Substitutions in a nanobody against an Alcanivorax AAA family ATPase

The target, an AAA family ATPase from Alcanivorax or one domain of it: MAELYAFAGLPGVGKTTLAIALAQRTGATYLRVDAVEQGLRNTCGLAIHAEGYELAAYMATDCLKQGLSVICDSCNTVAASRVGWQQAADAAGAACINIEVICSDAEEHRRRVVARTSSLPGLIVPTWSAVQAREYETWSVPVIRIDTAGRPAQACSEELFANLGV

The starting nanobody, numbered sequentially like the target: QVQLQESGGGLVQAGGSLRLSCAVSGSSLRVGDMGWYRQAPGKQREFVASISKTGSPTYRDSVKGRFTISRDNAKNTVYLQMNSLKPEDTAVYYCNALIRVFSGGRRLGFYWGQGTQVTVSS

Folding the sequences together gives this model.
């Protein structure tokens, strides 16, 4: 059975590291919304609003219909995007598993945000003040929570794998 | 079929304690994340606590220090020790678990119990 793994988390919490670890562990298709958005800017000259999420959701449904599990790597901080991932999975008859990554140590989180660079050509990483201002809605549906504060990435990924049974 | 059965609810005076249990039953399954949600009358269901397969707990801020979640992986059972109970803790408490079912090539998903009432009188 194919699953859609919908990651969520503020910039700098370690979300992408865990999403990539899961992709490598499972062979699931990795879709990074930031990469889709930057690709649209680079090749089509689009001013991006929801197009990155919408295109990624469309691609996710197509992969799921082919029996390929999908990892959706995005901040995913509001109900609109969370509903979009659920709808993409529903359209393929696949389960949608929400995975929230947090860093409960605010100073550690700040240091990570300040030190960040991007592996995507042209992508501007947010400032700490922008991260702090980011809208983040509480979860109304079940979500696996992984707290990266004070923990090495491998311990966090092993916890994630154990929770998912992969 | 997969079933989640809560127990341990009841009526207690403010400042008192209760221990909730939830056992997962079924064949050919693996239980991952387990946790508790609650719903008071007229309110949306809200997260209370969860515990990963490896024993890492997460708590709603309003219950930290008063509630302790634990699990027994051999029994596929999760517990919620609720101390220093307040009237605002009154709700139906629901067990939740992420479960992979292997029989019939089945899927990964979140499963819910039917709920147990906790009432804290002032």
């Amino acid at each position: 059975m194919a699953e859609l793994y919908a990651f969520a988390g503020l910039p700098g919490v370690g979300k992408t590291t865990l999403a990539i670890a899961l992709a490598q562990r499972t062979g699931a298709t990795y879709l990074r919304v930031d990469a889709v958005e930057q690709g649209l800017r680079n090749t089509c000259g689009l001013a991006i609003h929801a197009e990155g999420y919408e295109l990624a959701a469309y691609m996710a449904t197509d992969c799921l219909k082919q029996g390929l599990s999908v990892i959706c790597d995005s901040c995913n901080t509001v109900a609109a995007s969370r509903v979009g991932w659920q709808q993409a999975a529903d359209a393929a008859g696949a389960a949608c598993i929400n995975i929230e990554v947090i860093c409960s140590d605010a100073e550690e989180h700040r240091r990570r945000v300040v030190a960040r660079t991007s592996s995507l050509p042209g992508l501007i990483v947010p400032t700490w003040s922008a991260v702090q201002a980011r809208e983040y809605e509480t979860w109304s549906v079940p979500v696996i929570r992984i707290d990266t504060a004070g923990r090495p990435a491998q311990a966090c990924s092993e916890e994630l794998f154990a929770n998912l049974g992969v | 079929q997969v079933q989640l059965q809560e127990s341990g609810g009841g009526l207690v005076q403010a400042g008192g304690s209760l221990r909730l249990s939830c056992a997962v039953s079924g064949s050919s399954l693996r239980v991952g994340d387990m946790g508790w949600y609650r719903q008071a009358p007229g309110k949306q269901r809200e997260f209370v606590a969860s515990i990963s397969k490896t024993g890492s707990p997460t708590y709603r801020d309003s219950v930290k220090g008063r509630f302790t979640i634990s699990r027994d992986n051999a029994k596929n059972t999760v517990y919620l020790q609720m101390n220093s109970l307040k009237p605002e803790d009154t709700a139906v408490y629901y067990c939740n678990a992420l479960i992979r079912v292997f029989s019939g090539g089945r899927r990964l998903g979140f499963y819910w119990g039917q709920g147990t009432q906790v009432t804290v009188s002032s």

Every structure and every effect on binding described here comes from computation, not experiment.

1. The first mutant has serine in place of Gly32 and Arg100, arginine in place of Gly105 and tryptophan in place of Phe110. It is predicted to lose much affinity relative to its parent, the best design so far and here the starting one. Ser32 gains a hydrogen bond to the backbone of target Asn163, but Ser100 gives up arginine's salt bridge to target Glu3 and hydrogen bond to the Leu164 backbone. Binder Arg106 takes over both, while contacts at binder positions 30, 33 and 52 lapse. No single substitution can be blamed.

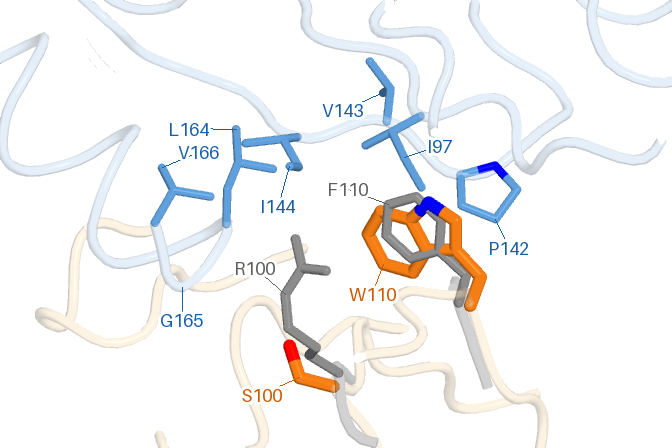
Tryptophan in place of Phe110 and serine in place of Arg100 near target Pro142, Val143 and Leu164, with old side chains gray, new ones orange and target residues blue. Each close-up shows one of several predicted models, with close polar atoms joined by dashes; a bond that most other predictions lack is treated as absent in the text.

2. With arginine in place of Asp33, in CDR1, the nanobody is expected to prove a far inferior binder. Asp33 hydrogen-bonds through its backbone to target Asn163, whereas the mutant cannot be placed reliably on the target. A long, positive side chain may not fit here.

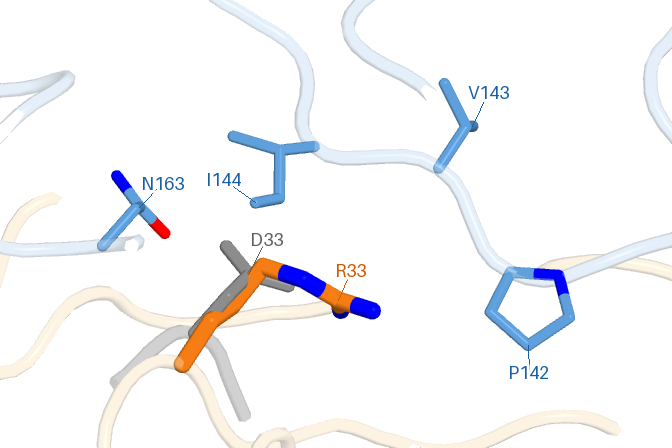
Arginine in place of Asp33, with target Pro142, Val143, Ile144 and Asn163.

3. Serine in place of Gly32 and Thr54, isoleucine in place of Ser52 and glycine in place of Asn96 together give, in short, much worse predicted binding. Ser32 and Ile52 add contacts with target Asn163, but Gly96 has no side chain to rest on target Pro142. Binder Lys53 and Phe110 also lose their packing against target Ala162 and Val143, respectively. The losses may outweigh the gains, though the four effects cannot be separated.

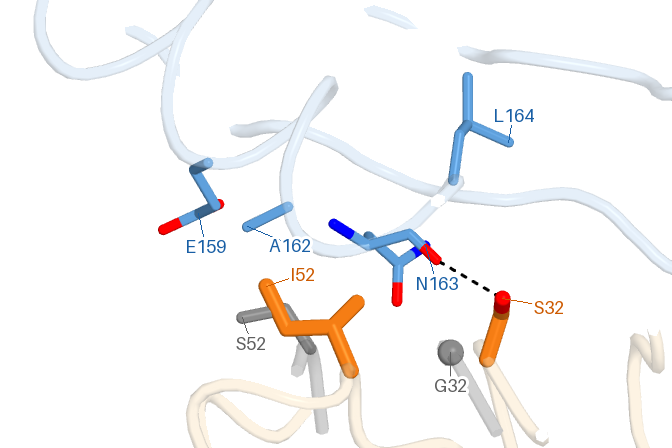
Isoleucine in place of Ser52 and serine in place of Gly32, with target Glu159, Ala162, Asn163 and Leu164.

4. Isoleucine in place of Arg107, in CDR3, is modelled as affinity-reducing. Arginine lies against target Met1, while isoleucine makes no lasting contact, probably for lack of reach. The parent stays.

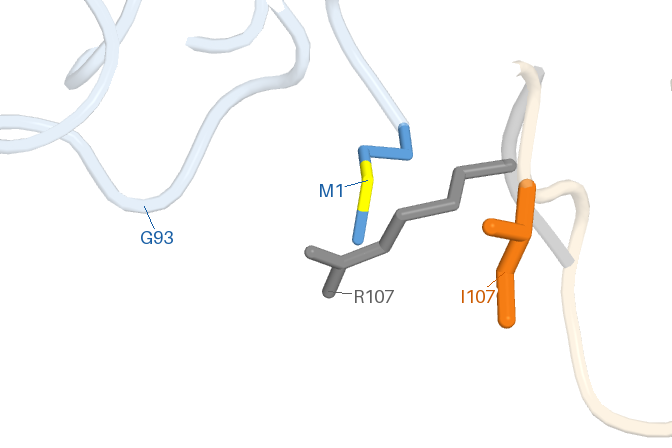
Isoleucine in place of Arg107, with target Met1 and Gly93.

5. The next change is histidine in place of Leu98, in CDR3, and the computed verdict is strongly destabilizing for binding. Leucine nestles against target Ile144 and Leu164, but the mutant finds no dependable binding position. A polar ring plausibly suits this hydrophobic patch poorly.

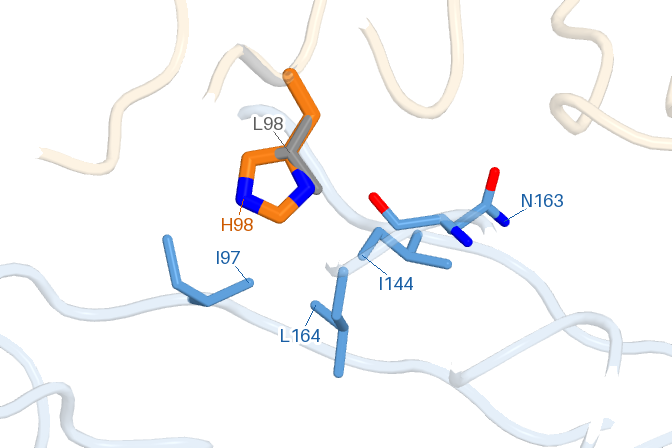
Histidine in place of Leu98, laid onto the parent's pose, with target Ile97, Ile144, Asn163 and Leu164.

6. With arginine in place of Ser56, in CDR2, the modelled interface is better than the parent's. Serine hydrogen-bonds to target Glu159; arginine forms a salt bridge with it and packs against both Glu159 and target Arg151. The added contact and charge pairing apparently outweigh the nearby positive charge of Arg151. This mutant becomes the parent.

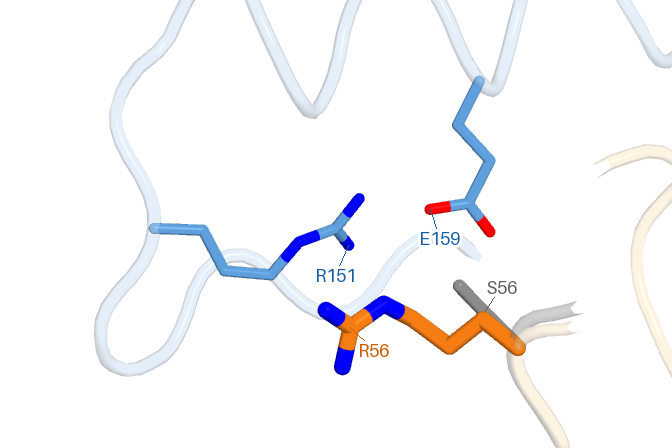
Arginine in place of Ser56, with target Arg151 and Glu159.

7. After lysine goes in place of Arg30, tyrosine in place of Thr58, glutamate in place of Gly109 and glycine in place of Phe110, the binder shows a large predicted loss in affinity. In the parent, Arg30 hydrogen-bonds to the backbone of target Ala162, and Phe110 covers target Pro142 and Val143. The mutant yields no trustworthy complex. Removing the aromatic ring is one possible cause among four.

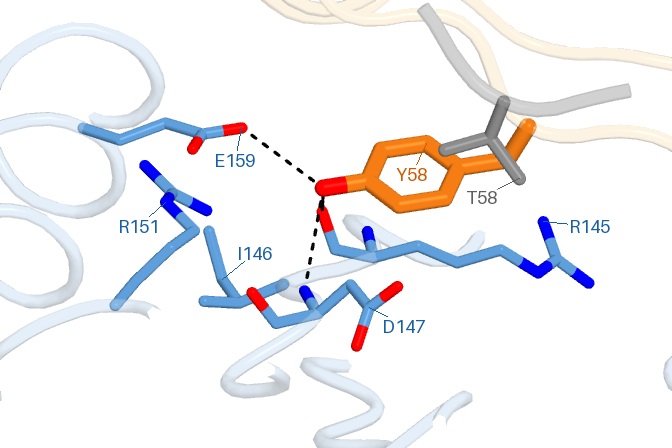
Tyrosine in place of Thr58, with target Arg145, Asp147, Arg151 and Glu159.

8. With glutamine in place of Leu98, the nanobody is expected to be a much poorer binder. Leucine in this parent contacts target Ile97 and Ile144. Glutamine keeps Ile144, trades Ile97 for Leu164 and hydrogen-bonds to the target's Asn163 backbone. As with histidine, the likely lesson is that a polar group is a poor replacement among hydrophobic neighbours, even when it finds a partner.

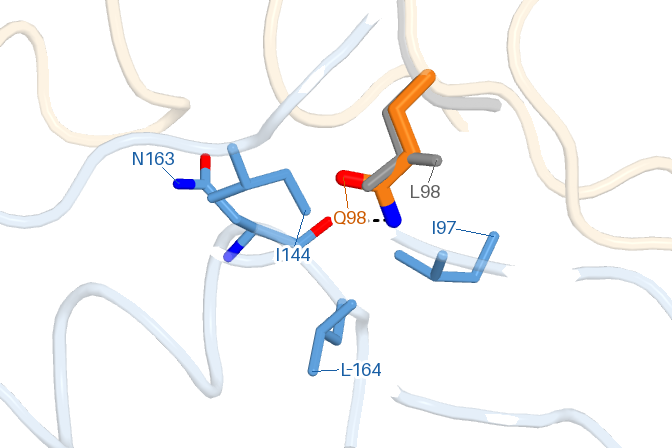
Glutamine in place of Leu98, with target Ile97, Ile144, Asn163 and Leu164.

9. For methionine in place of Thr54, histidine in place of Arg56, valine in place of Asn96 and tryptophan in place of Leu108, the forecast is far worse binding. Met54 spreads over target Glu158, Glu159 and Ala162, and Trp108 adds target Leu164 to leucine's contacts. However, His56 lacks the salt bridge to Glu159, and binder Arg100 loses its hydrogen bond to the Leu164 backbone. Extra packing seems not to compensate, though no substitution is isolated.

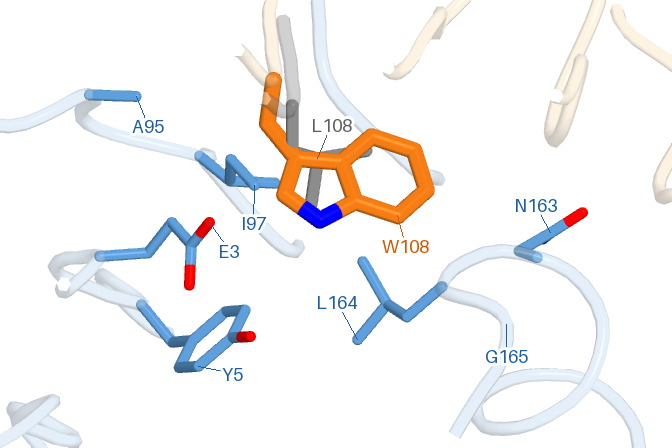
Tryptophan in place of Leu108, with target Glu3, Ile97 and Leu164.

10. Leucine in place of Asp33 is predicted to be affinity-enhancing. The backbone hydrogen bond to target Asn163 survives, and the new side chain packs against target Ile144. Binder Tyr37 also meets target Pro142, although binder Phe47 leaves target Arg145. Since leucine outperforms aspartate, and arginine fares worse still, this site appears to prefer a hydrophobic group to either charge. Leu33 is carried forward.

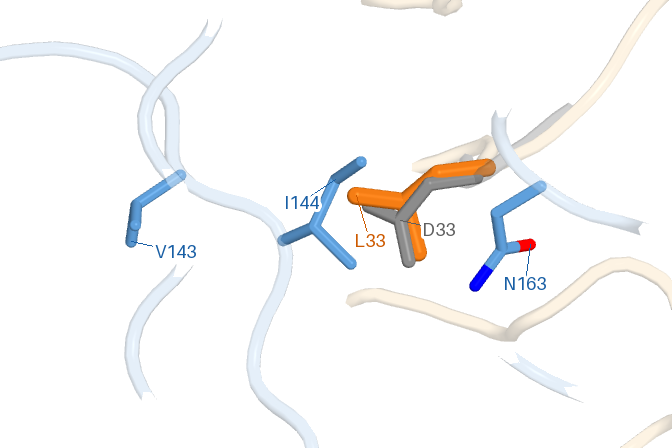
Leucine in place of Asp33, with target Val143, Ile144 and Asn163.

11. This mutant has arginine in place of Lys53, aspartate in place of Thr58, and proline in place of Gly104 and Arg106. The combination is computed to stabilize binding. Arg53 keeps lysine's contacts with target Ala162 and Asn163, and Asp58 forms a salt bridge with target Arg145, where threonine only packed. The prolines make almost no contact but might stiffen CDR3. The credit belongs to the set, and all four pass into the new parent.

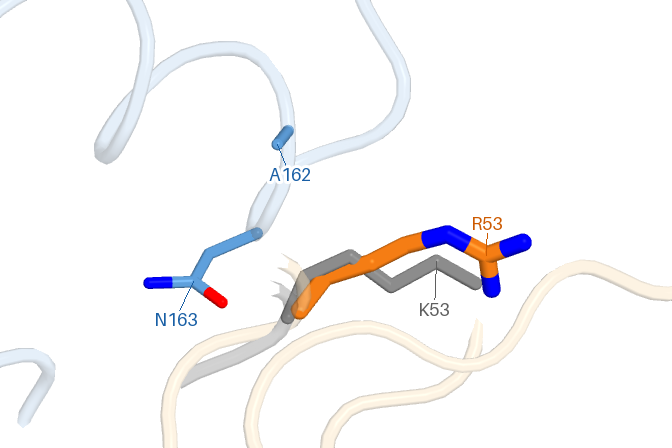
Arginine in place of Lys53, with target Ala162 and Asn163.

12. With histidine in place of Ser52, in CDR2, the modelled interface is about as good as the parent's. Histidine retains serine's packing on target Glu159 and adds hydrogen bonds to target Asn163 and the Arg145 backbone. The contacts do not explain why this brings no gain. Ser52 stays.

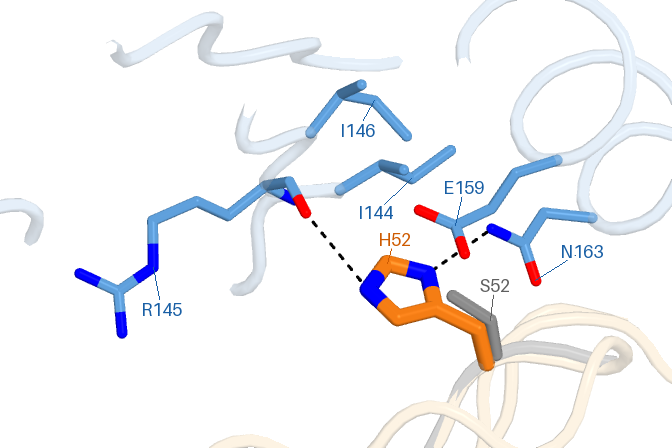
Histidine in place of Ser52, with target Arg145, Glu159 and Asn163.

13. After asparagine goes in place of Ser52, the binder shows a predicted loss in affinity. Asparagine adds a hydrogen bond to target Glu159 and touches target Asn163, but binder Arg56 stops packing against Glu159. The two binder residues may compete for that glutamate.

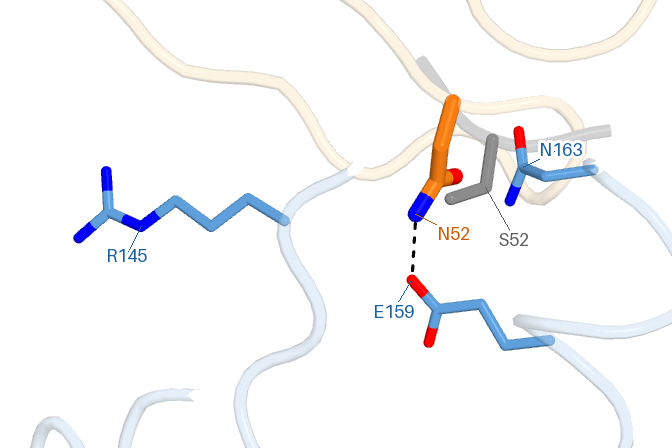
Asparagine in place of Ser52, with target Arg145, Glu159 and Asn163.

14. With proline in place of Asp58, the nanobody is expected to prove a far weaker binder. The salt bridge to target Arg145 gives way to simple packing, and binder Arg30, Arg53 and Arg56 each lose a contact. Such scattered losses suggest that proline's rigid backbone disturbs how the binder sits.

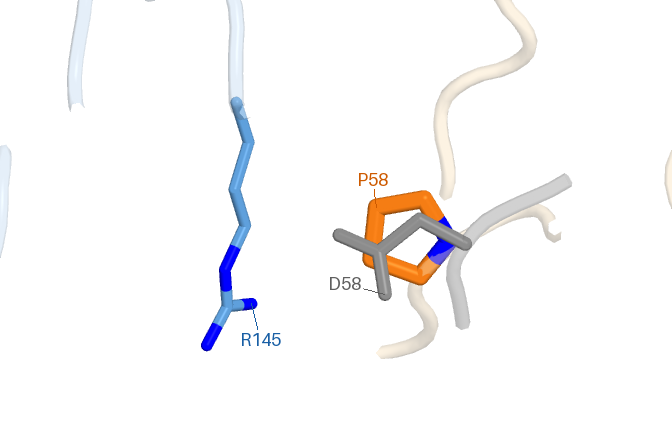
Proline in place of Asp58, with target Arg145.

15. Histidine in place of Asp58 leaves predicted binding about unchanged. It too trades the salt bridge for packing on target Arg145. The charge pair therefore seems dispensable, and proline's penalty more likely reflects its shape. Asp58 stays.

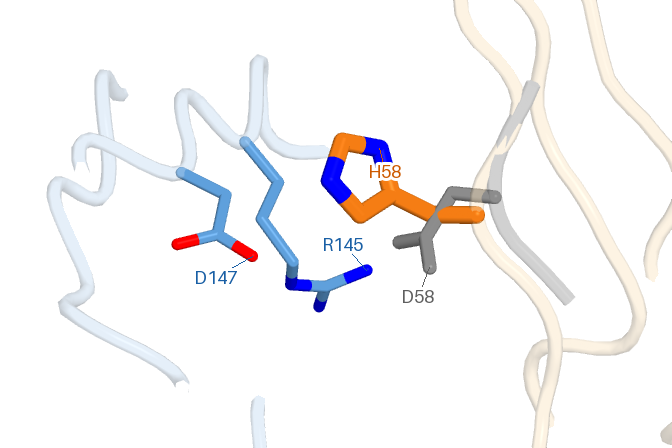
Histidine in place of Asp58, with target Arg145 and Asp147.

The best design overall is mutant 11, which carries Leu33, Arg53, Arg56, Asp58, Pro104 and Pro106. It is predicted to bind far better than the starting nanobody, with a confidently modelled interface.

Its sequence: QVQLQESGGGLVQAGGSLRLSCAVSGSSLRVGLMGWYRQAPGKQREFVASISRTGRPDYRDSVKGRFTISRDNAKNTVYLQMNSLKPEDTAVYYCNALIRVFSPGPRLGFYWGQGTQVTVSS

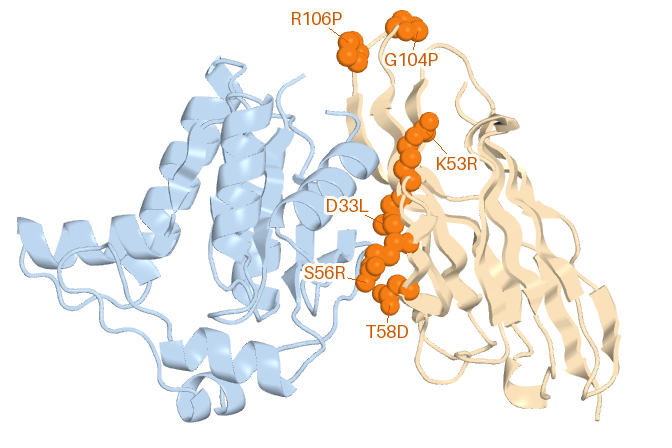
The final complex, with the target pale blue, the binder pale orange and side chains that differ from the start as orange spheres.

Against this target, the predictions favor hydrophobic side chains on the patch around Pro142, Ile144 and Ile97. Binder Leu33 and Leu98 cover Ile144, Leu108 meets Ile97, and Tyr37, Asn96, Phe110 and Trp112 gather on Pro142.

Around that patch, the favored design places long, basic side chains. Binder Arg56 lies against target Glu159 and Arg151, although its salt bridge is not seen in the final model. Binder Arg100 pairs with target Glu3, and binder residues 30, 33, 53 and 100 hydrogen-bond along target residues 162 to 164. Aspartate or histidine serves at binder position 58, facing target Arg145, and serine or histidine at 52.

The predictions disfavor charge at binder position 33, polar residues at 98, proline at 58, asparagine at 52 and isoleucine at 107. An added hydrogen bond does not by itself make a better design.